# Antibody substitutions against a phage head completion adaptor

The target is a head completion adaptor from unclassified Caudoviricetes, possibly just one domain of it.

Target sequence: MADQELKVWAKDLVSDPVKGNGQKRPIEEEEWLQGWGRLSGVTAQQLNTIFNLLTKYAAPSDICPYPFPDDVPLPSNVLHMNGQALVVSQSPTLYGAYGTNLKDMTADNLDGFIWVVRNH

Starting antibody Fv, with heavy (HC) and light (LC) chains each numbered sequentially: VH: EVQLVESGGGLVQPGGSLRLSCAASGFKVKYYNIHWVRQAPGKGLEWVAYIGVLDRRSSYADSVKGRFTISADTSKNTAYLQMNSLRAEDTAVYYCARLKTDSDYDSYYNQSYGFLYWGQGTLVTVSS VL: DIQMTQSPSSLSASVGDRVTITCRASQSINNELAWYQQKPGKAPKLLIYSASTLQSGVPSRFSGSRSGTDFTLTISSLQPEDFATYYCQQLYDYPWTFGQGTKVEIK

Predicted complex (target, then binder):
Amino acid sequence: MADQELKVWAKDLVSDPVKGNGQKRPIEEEEWLQGWGRLSGVTAQQLNTIFNLLTKYAAPSDICPYPFPDDVPLPSNVLHMNGQALVVSQSPTLYGAYGTNLKDMTADNLDGFIWVVRNH
Amino acid sequence: EVQLVESGGGLVQPGGSLRLSCAASGFKVKYYNIHWVRQAPGKGLEWVAYIGVLDRRSSYADSVKGRFTISADTSKNTAYLQMNSLRAEDTAVYYCARLKTDSDYDSYYNQSYGFLYWGQGTLVTVSS
Amino acid sequence: DIQMTQSPSSLSASVGDRVTITCRASQSINNELAWYQQKPGKAPKLLIYSASTLQSGVPSRFSGSRSGTDFTLTISSLQPEDFATYYCQQLYDYPWTFGQGTKVEIK
């Protein structure tokens, strides 16, 4: 199976020929505080903004561990947080951040999930 | 209690093949890297290979690259070392080993751990 | 590859002696060095990791130190059970490599 990367929804701003400001718009403060009414309708621009924000903040940081299913092949660009040694020649960024070894997080695994970090 | 038990050693002719097993208990090989280290009779220790099962990563010493293959069967909690094209210089006691690991989140820095867990070894003799 | 040059290759000592074994790395390995004890017919036993940290259950007469690329294992007062072969190992980069060993024999 090919590796999969996390993707950010509506990453590029694309012009909407009818509305002009691409396929996203800012969510107004009142919309944040109150939400949308049952009869007000929701535009594609509003949905694209919400999904963009959700997927943008769901993306893991460069060095932060995140959970991954233990029954799906891992992407080739991640390492299991199992206390394994890090070597500078293979993992220079992780070596700088974590030092000589990853933490052993196997005791903190959720059922069906392991902790991983992006290898770089 | 972490334990490692090697098996599958024996006498083999040069050019032959042999598969060693490393049966683990007290932990799952699915989750922890397994290393092989060998020791020729009367000689020192030589690191051979490791496998990270979920990472799908392995690495080999140059002396065995292309001839040895490390693998694991998670249902049997066992790692394997397939040794092909065996040579006289491959004669050794083969150990499987696992690193000491650190799960202490209060620690400021990770320690550089060594091999805390070793099997008893299995002898491979390659003789013409 | 990182070469670990261990000295001496053997030594003779009496119970109670202070014993010093040296391991030199061919390049900087920071503190990523472990010491092992091995008795005939047995697997190696971890003594020291991170160059100077004593593994749990290892007697306090064992100690490790570092000066640059030179690493030292010291046994402050040799006991009968300490007659064995000692190995250093670098864990800085693959392939991980060991010193050739130091056999400590009874005088």

All structures and binding outcomes here are computed predictions, and none comes from a laboratory measurement.

## 1. HC Y32N and HC L99F

Is the mutant carrying HC Y32N and HC L99F a predicted improvement over the starting sequence? No, it is a step backward.

In CDR-H1, HC Tyr32 lies against target Asn82, Asp104 and Thr106 and hydrogen-bonds to the last two. In CDR-H3, HC Leu99 only grazes target Gly83, Ala85 and Asn101. The mutant cannot be placed reliably on the target. Asparagine may be too short to replace tyrosine, or phenylalanine too bulky to replace leucine.

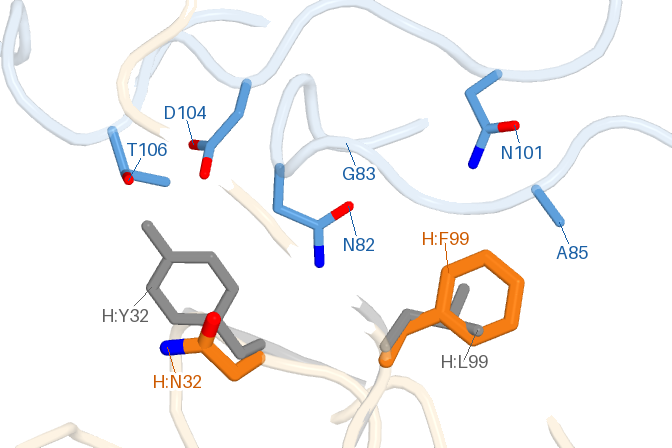
HC Y32N and HC L99F near target Asn82, Gly83, Asp104 and Thr106, with old side chains gray, new ones orange and target residues blue. The close-ups each come from a single predicted structure, whose polar contacts are dashed; the description keeps to bonds found in a majority of the models.

## 2. HC D102K and LC D93Y

In the model, do HC D102K and LC D93Y tighten or loosen the complex? They loosen it greatly.

HC Asp102 in CDR-H3 forms a salt bridge with target Lys103 and a backbone hydrogen bond with target Asp104. LC Asp93 in CDR-L3 hydrogen-bonds to target Ser89. The mutant's position is uncertain, but turning a salt bridge into two neighbouring positive charges is a plausible cause.

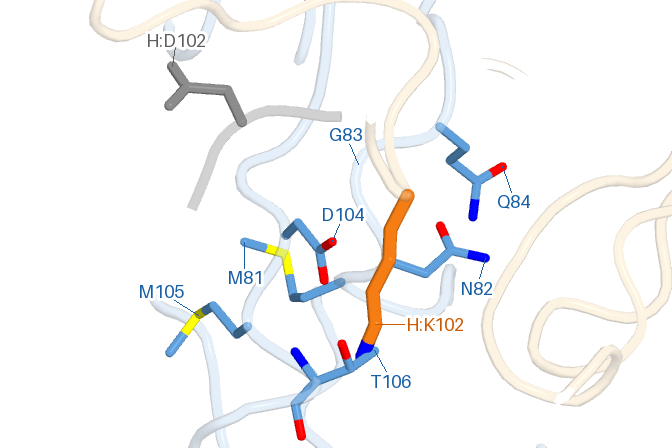
HC D102K, overlaid on the parent's pose, with target Asn82, Gly83 and Asp104.

## 3. HC Y31E and LC Y94K

Do HC Y31E and LC Y94K make the predicted association less stable? Yes, far less stable.

HC Tyr31 in CDR-H1 hydrogen-bonds to target Asp70 and rests on target His80 and Ile114, while LC Tyr94 in CDR-L3 covers target Val87. No dependable binding geometry emerges for the mutant. Charged side chains are probably poor replacements for rings that cover hydrophobic surface, and HC Glu31 could also repel target Asp70.

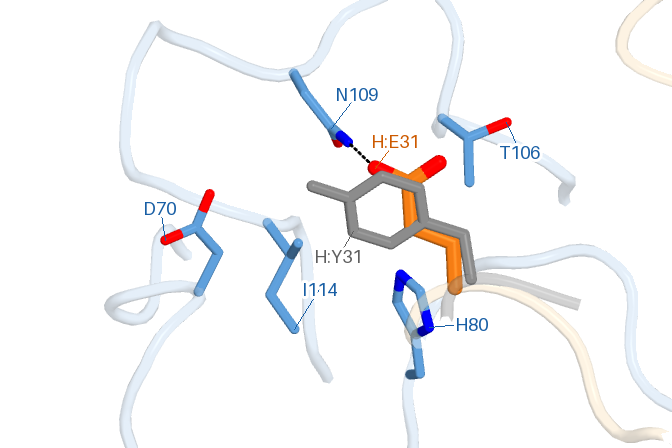
HC Y31E with target Asp70, His80 and Ile114.

## 4. HC R57E and HC D104E

Could HC R57E and HC D104E cost the binder some of its predicted grip? Yes, the grip loosens sharply.

HC Arg57 in CDR-H2 leans on target Leu79, and the backbone of HC Asp104 in CDR-H3 hydrogen-bonds to target Lys103. The model finds no trustworthy placement for the mutant. Glutamate at HC 57 reverses the charge and offers less hydrocarbon to the leucine, though the longer acid at HC 104 may also contribute.

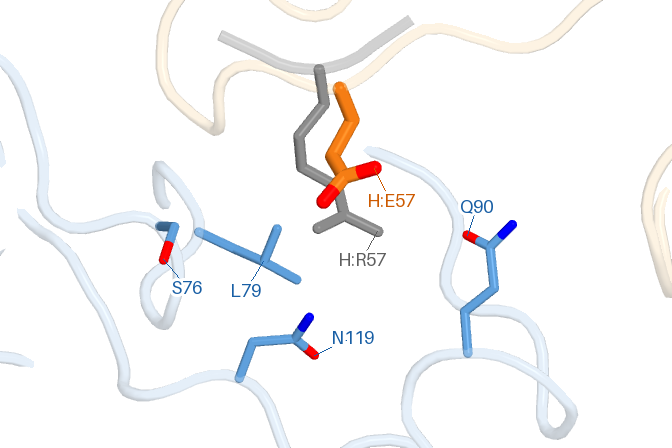
HC R57E, overlaid on the parent's pose, with target Ser76 and Leu79.

## 5. HC Y50I and HC S103R

Do HC Y50I and HC S103R favour or disfavour predicted binding? Neither, it seems, so the parent sequence stays.

HC 50 in CDR-H2 has no lasting target contact as tyrosine or isoleucine. In CDR-H3, HC Arg103 keeps the serine's packing against target Asp104 and adds a salt bridge to it, plus a hydrogen bond to target Thr106. HC Leu54 also reaches target Leu74. The cost of immobilising arginine, or of losing the tyrosine, may cancel these gains.

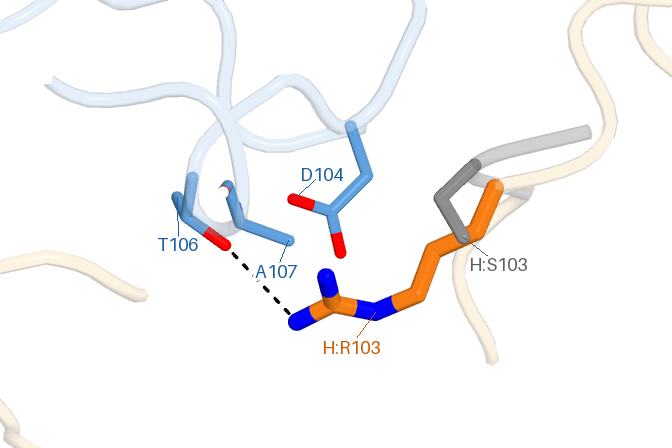
HC S103R with target Asp104, Thr106 and Ala107.

## 6. HC L99I and HC Y105E

Is the HC L99I and HC Y105E mutant expected to bind better than the parent sequence? Yes, it is an improvement, and both CDR-H3 substitutions carry forward.

Where leucine merely brushes the target, HC Ile99 settles against target Gln84. HC Glu105 gives up the tyrosine's packing on target Met105 and Asp108 and its hydrogen bond to the latter. Nearby, HC Asp102 now presses on target Lys103 and bonds to the target Asp104 backbone through its side chain, bringing the two acids close. HC Asp104 loses its backbone bond to target Lys103. Isoleucine's shape may fit better, but the credit cannot be divided.

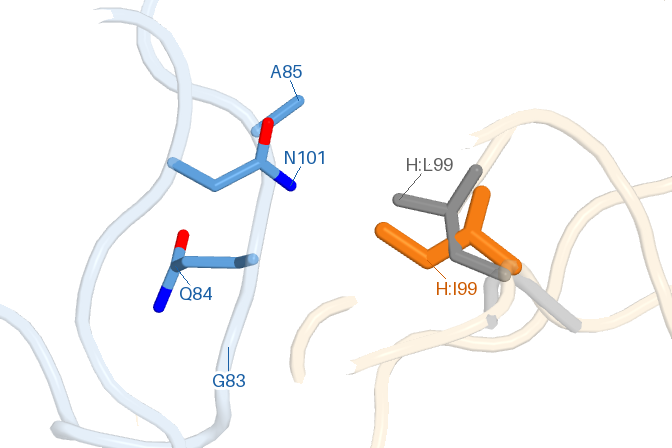
HC L99I with target Gly83, Gln84, Ala85 and Asn101.

## 7. HC S112N

Does HC S112N tighten or loosen the modelled complex? It loosens it.

Serine and asparagine at this CDR-H3 position both sit against target Thr100 and hydrogen-bond to it through their backbone. The contacts therefore do not explain the loss, although the site may prefer a small side chain.

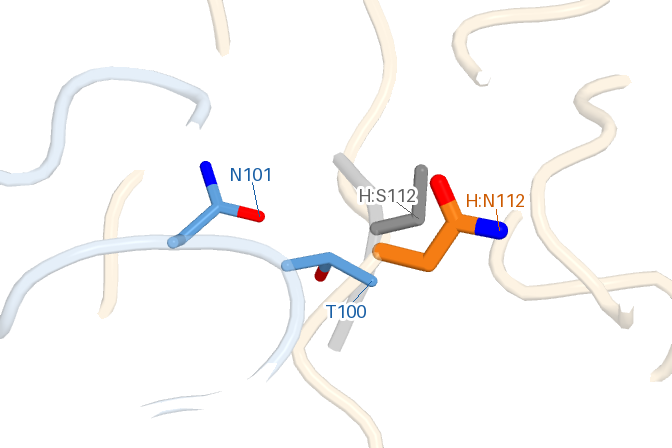
HC S112N with target Thr100 and Asn101.

## 8. HC D55I and LC Y92W

Are HC D55I and LC Y92W predicted to destabilise the association? Yes, severely.

HC Asp55 in CDR-H2 lies against target Leu79 and hydrogen-bonds to target Gln84 and the His80 backbone. LC Tyr92 in CDR-L3 skims target Val87, Val88 and Tyr95. The mutant has no convincing bound arrangement. Isoleucine's side chain cannot make those hydrogen bonds, and the larger tryptophan might add crowding.

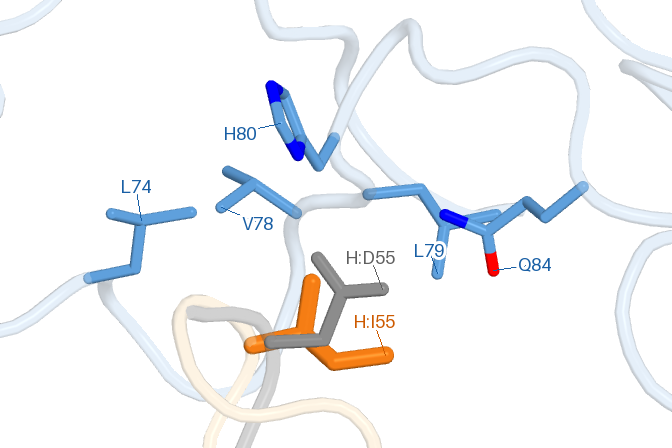
HC D55I with target Leu79, His80 and Gln84.

## 9. HC Y113Q and LC D93S

Could HC Y113Q and LC D93S weaken the modelled grip? Yes, the grip loosens.

HC 113 in CDR-H3 hardly meets target Asn101 in either form. LC Ser93 loses the aspartate's hydrogen bond to target Ser89 and only grazes target Val87. HC Asp102 and HC Ser103 also lose contacts around target Lys103 and Asp104. These losses apparently outweigh a new backbone bond from HC Tyr108 to target Lys103 and new packing of LC Tyr92 on target Val88.

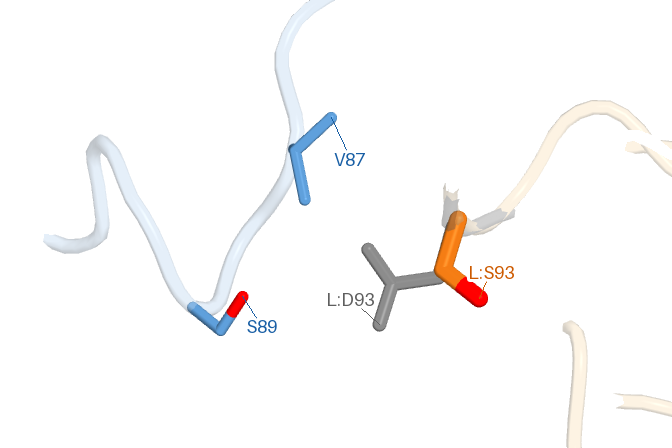
LC D93S with target Val87 and Ser89.

## 10. HC D55N and HC N110L

Does the model find that HC D55N and HC N110L favour binding or disfavour it? They disfavour it.

HC Asn55 keeps the aspartate's partners and adds a hydrogen bond to the target Val78 backbone. In CDR-H3, HC Asn110 lightly touches target Tyr98, Gly99 and Thr100, whereas HC Leu110 rests on target Leu102 and Lys103. LC Tyr92 also meets target Val88. The added contacts do not account for the decline; the lost charge at HC 55 or lost polarity at HC 110 might.

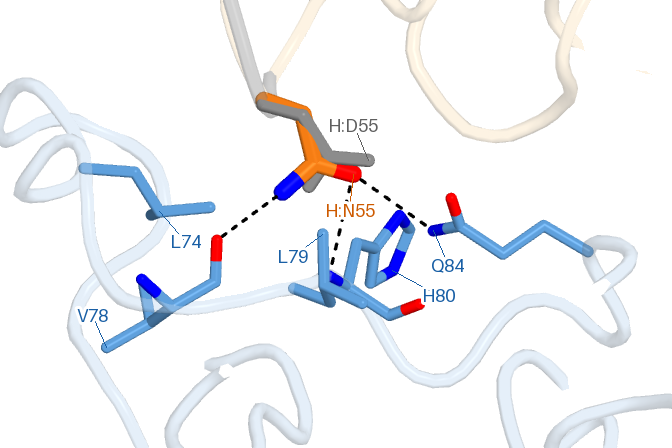
HC D55N with target Val78, Leu79, His80 and Gln84.

## 11. HC I99N

Is the HC I99N mutant a predicted improvement over the parent sequence? No, it falls behind.

HC Ile99 fits against target Gln84, but asparagine makes only glancing contact with target Gly83 and Gln84. HC Tyr32 also slips off target Asn82. This single substitution suggests that a nonpolar side chain of the right shape fills the space and supports the neighbouring loop.

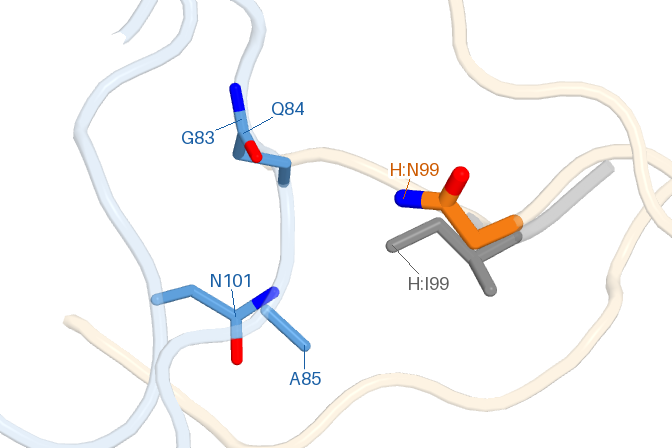
HC I99N with target Gly83 and Gln84.

## 12. HC Y32L

In the computed complex, does HC Y32L tighten or loosen binding? It loosens it.

HC Leu32 still touches target Asn82 but loses tyrosine's packing and hydrogen bonds with target Asp104 and Thr106. HC Tyr31 picks up contact with target Thr106, while HC Leu54 leaves target His80. Tyrosine's reach and hydroxyl seem important, which also fits the mutant containing HC Y32N.

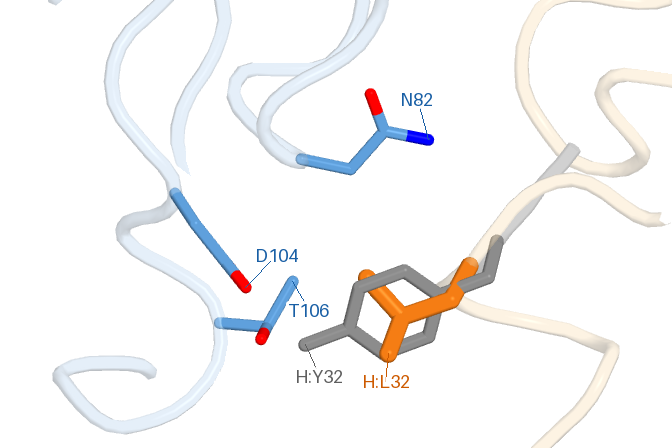
HC Y32L with target Asn82, Asp104 and Thr106.

## 13. HC L54N and HC Q111H

Do HC L54N and HC Q111H make the modelled association less stable? No, it becomes more stable, and this mutant becomes the parent sequence.

In CDR-H2, HC Asn54 preserves leucine's packing on target His80 and Ile114 and adds a hydrogen bond to the histidine. In CDR-H3, HC His111 keeps glutamine's backbone bond to target Thr100. HC Tyr31 gains packing on target Asp70. An amide of roughly leucine's size plausibly suits a polar histidine ring, but neither substitution is tested alone.

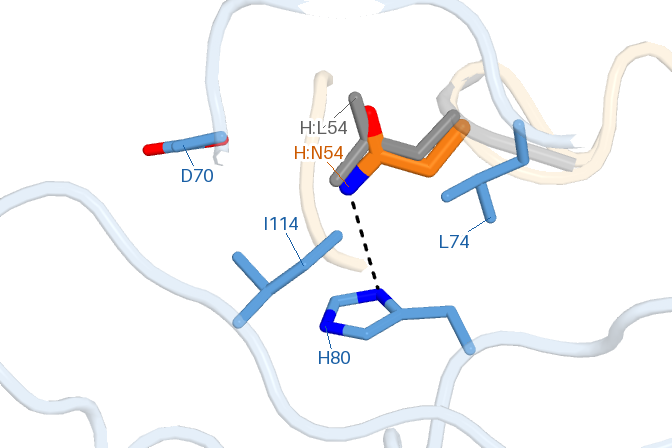
HC L54N with target Asp70, His80 and Ile114.

## 14. HC I99N and HC D102M

Could HC I99N and HC D102M cost the binder some of its computed grip? Yes, a great deal of it.

In the parent sequence, HC Ile99 contacts target Gln84, and HC Asp102 pairs with target Lys103 and bonds to the target Asp104 backbone. The mutant's placement is unresolved. HC I99N alone does less harm in an earlier parent, so losing the salt bridge to neutral methionine probably adds to the damage.

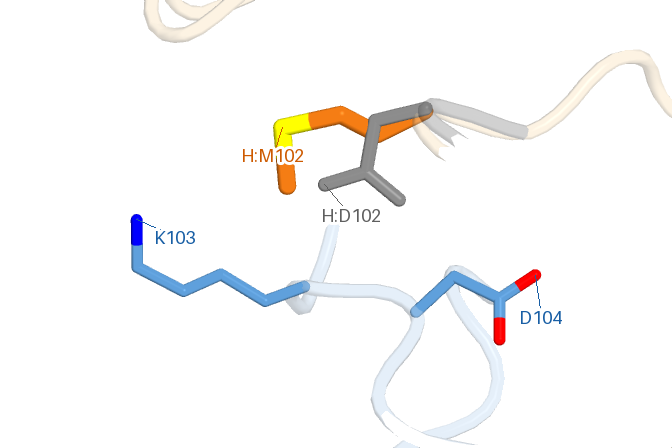
HC D102M with target Lys103 and Asp104.

## 15. HC L116A

Is HC L116A expected to favour binding or disfavour it? Neither, apparently, and it is not kept.

This CDR-H3 position makes no persistent target contact as leucine or alanine, which probably explains why trimming it matters so little.

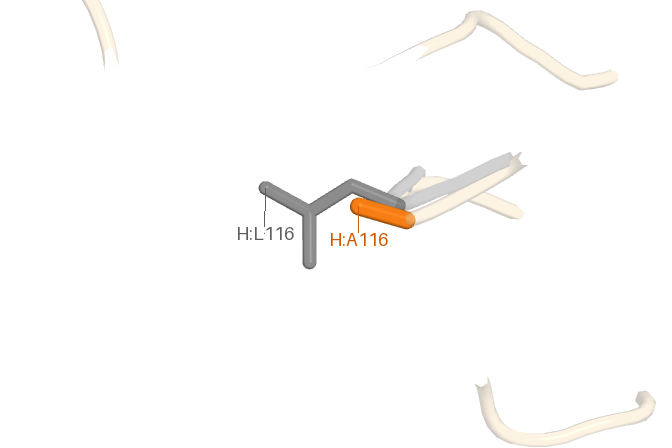
HC L116A, with no target residue near enough to be drawn.

## 16. HC N33Y

Does the HC N33Y mutant improve on the parent sequence in predicted binding? Yes, it does, and it is kept.

In CDR-H1, HC Asn33 hydrogen-bonds to target Asn82. HC Tyr33 instead both hydrogen-bonds to target Gln84 and lies against it, and HC Tyr31 gains packing on target Ile114. The gain belongs to this one substitution, probably because tyrosine supplies a broad contact surface along with a polar bond.

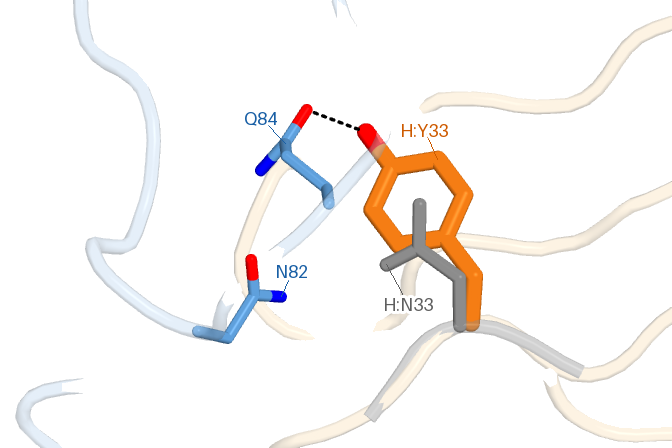
HC N33Y with target Asn82 and Gln84.

## What the target wants from a binder

The best design carries HC N33Y, L54N, L99I, Y105E and Q111H with an unchanged LC. It is predicted to bind far better than the starting sequence, with a confidently modelled interface.

Final sequences: VH: EVQLVESGGGLVQPGGSLRLSCAASGFKVKYYYIHWVRQAPGKGLEWVAYIGVNDRRSSYADSVKGRFTISADTSKNTAYLQMNSLRAEDTAVYYCARIKTDSDEDSYYNHSYGFLYWGQGTLVTVSS VL: DIQMTQSPSSLSASVGDRVTITCRASQSINNELAWYQQKPGKAPKLLIYSASTLQSGVPSRFSGSRSGTDFTLTISSLQPEDFATYYCQQLYDYPWTFGQGTKVEIK

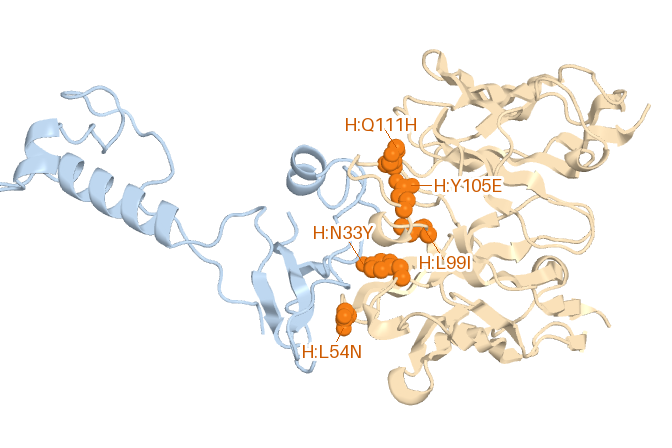
The final complex, with the target pale blue, the binder pale orange and side chains that differ from the start as orange spheres.

Around target Asp70 and Leu79 to Gln84, the predictions favour side chains that both pack and hydrogen-bond: tyrosines at HC 31 and 33, asparagine at HC 54 and aspartate at HC 55. They also favour nonpolar isoleucine at HC 99 against target Gln84, and tyrosine at HC 32 spanning target Asn82, Asp104 and Thr106.

Target Lys103 appears to want an acid at HC 102, and target Thr100 a small serine at HC 112. The final model also retains HC Arg57 on target Leu79, HC Asn110 bonding around target Thr100, LC Asp93 bonding to target Ser89 and LC Tyr94 covering target Val87.

The evidence is firmest at HC 32, 33, 99 and 112, where substitutions are tested singly. Paired substitutions suggest avoiding charge reversals at HC 57 and 102, charged replacements for the tyrosines at HC 31 and LC 94, and nonpolar side chains at HC 55 and 102. Extra contacts alone do not guarantee stronger predicted binding.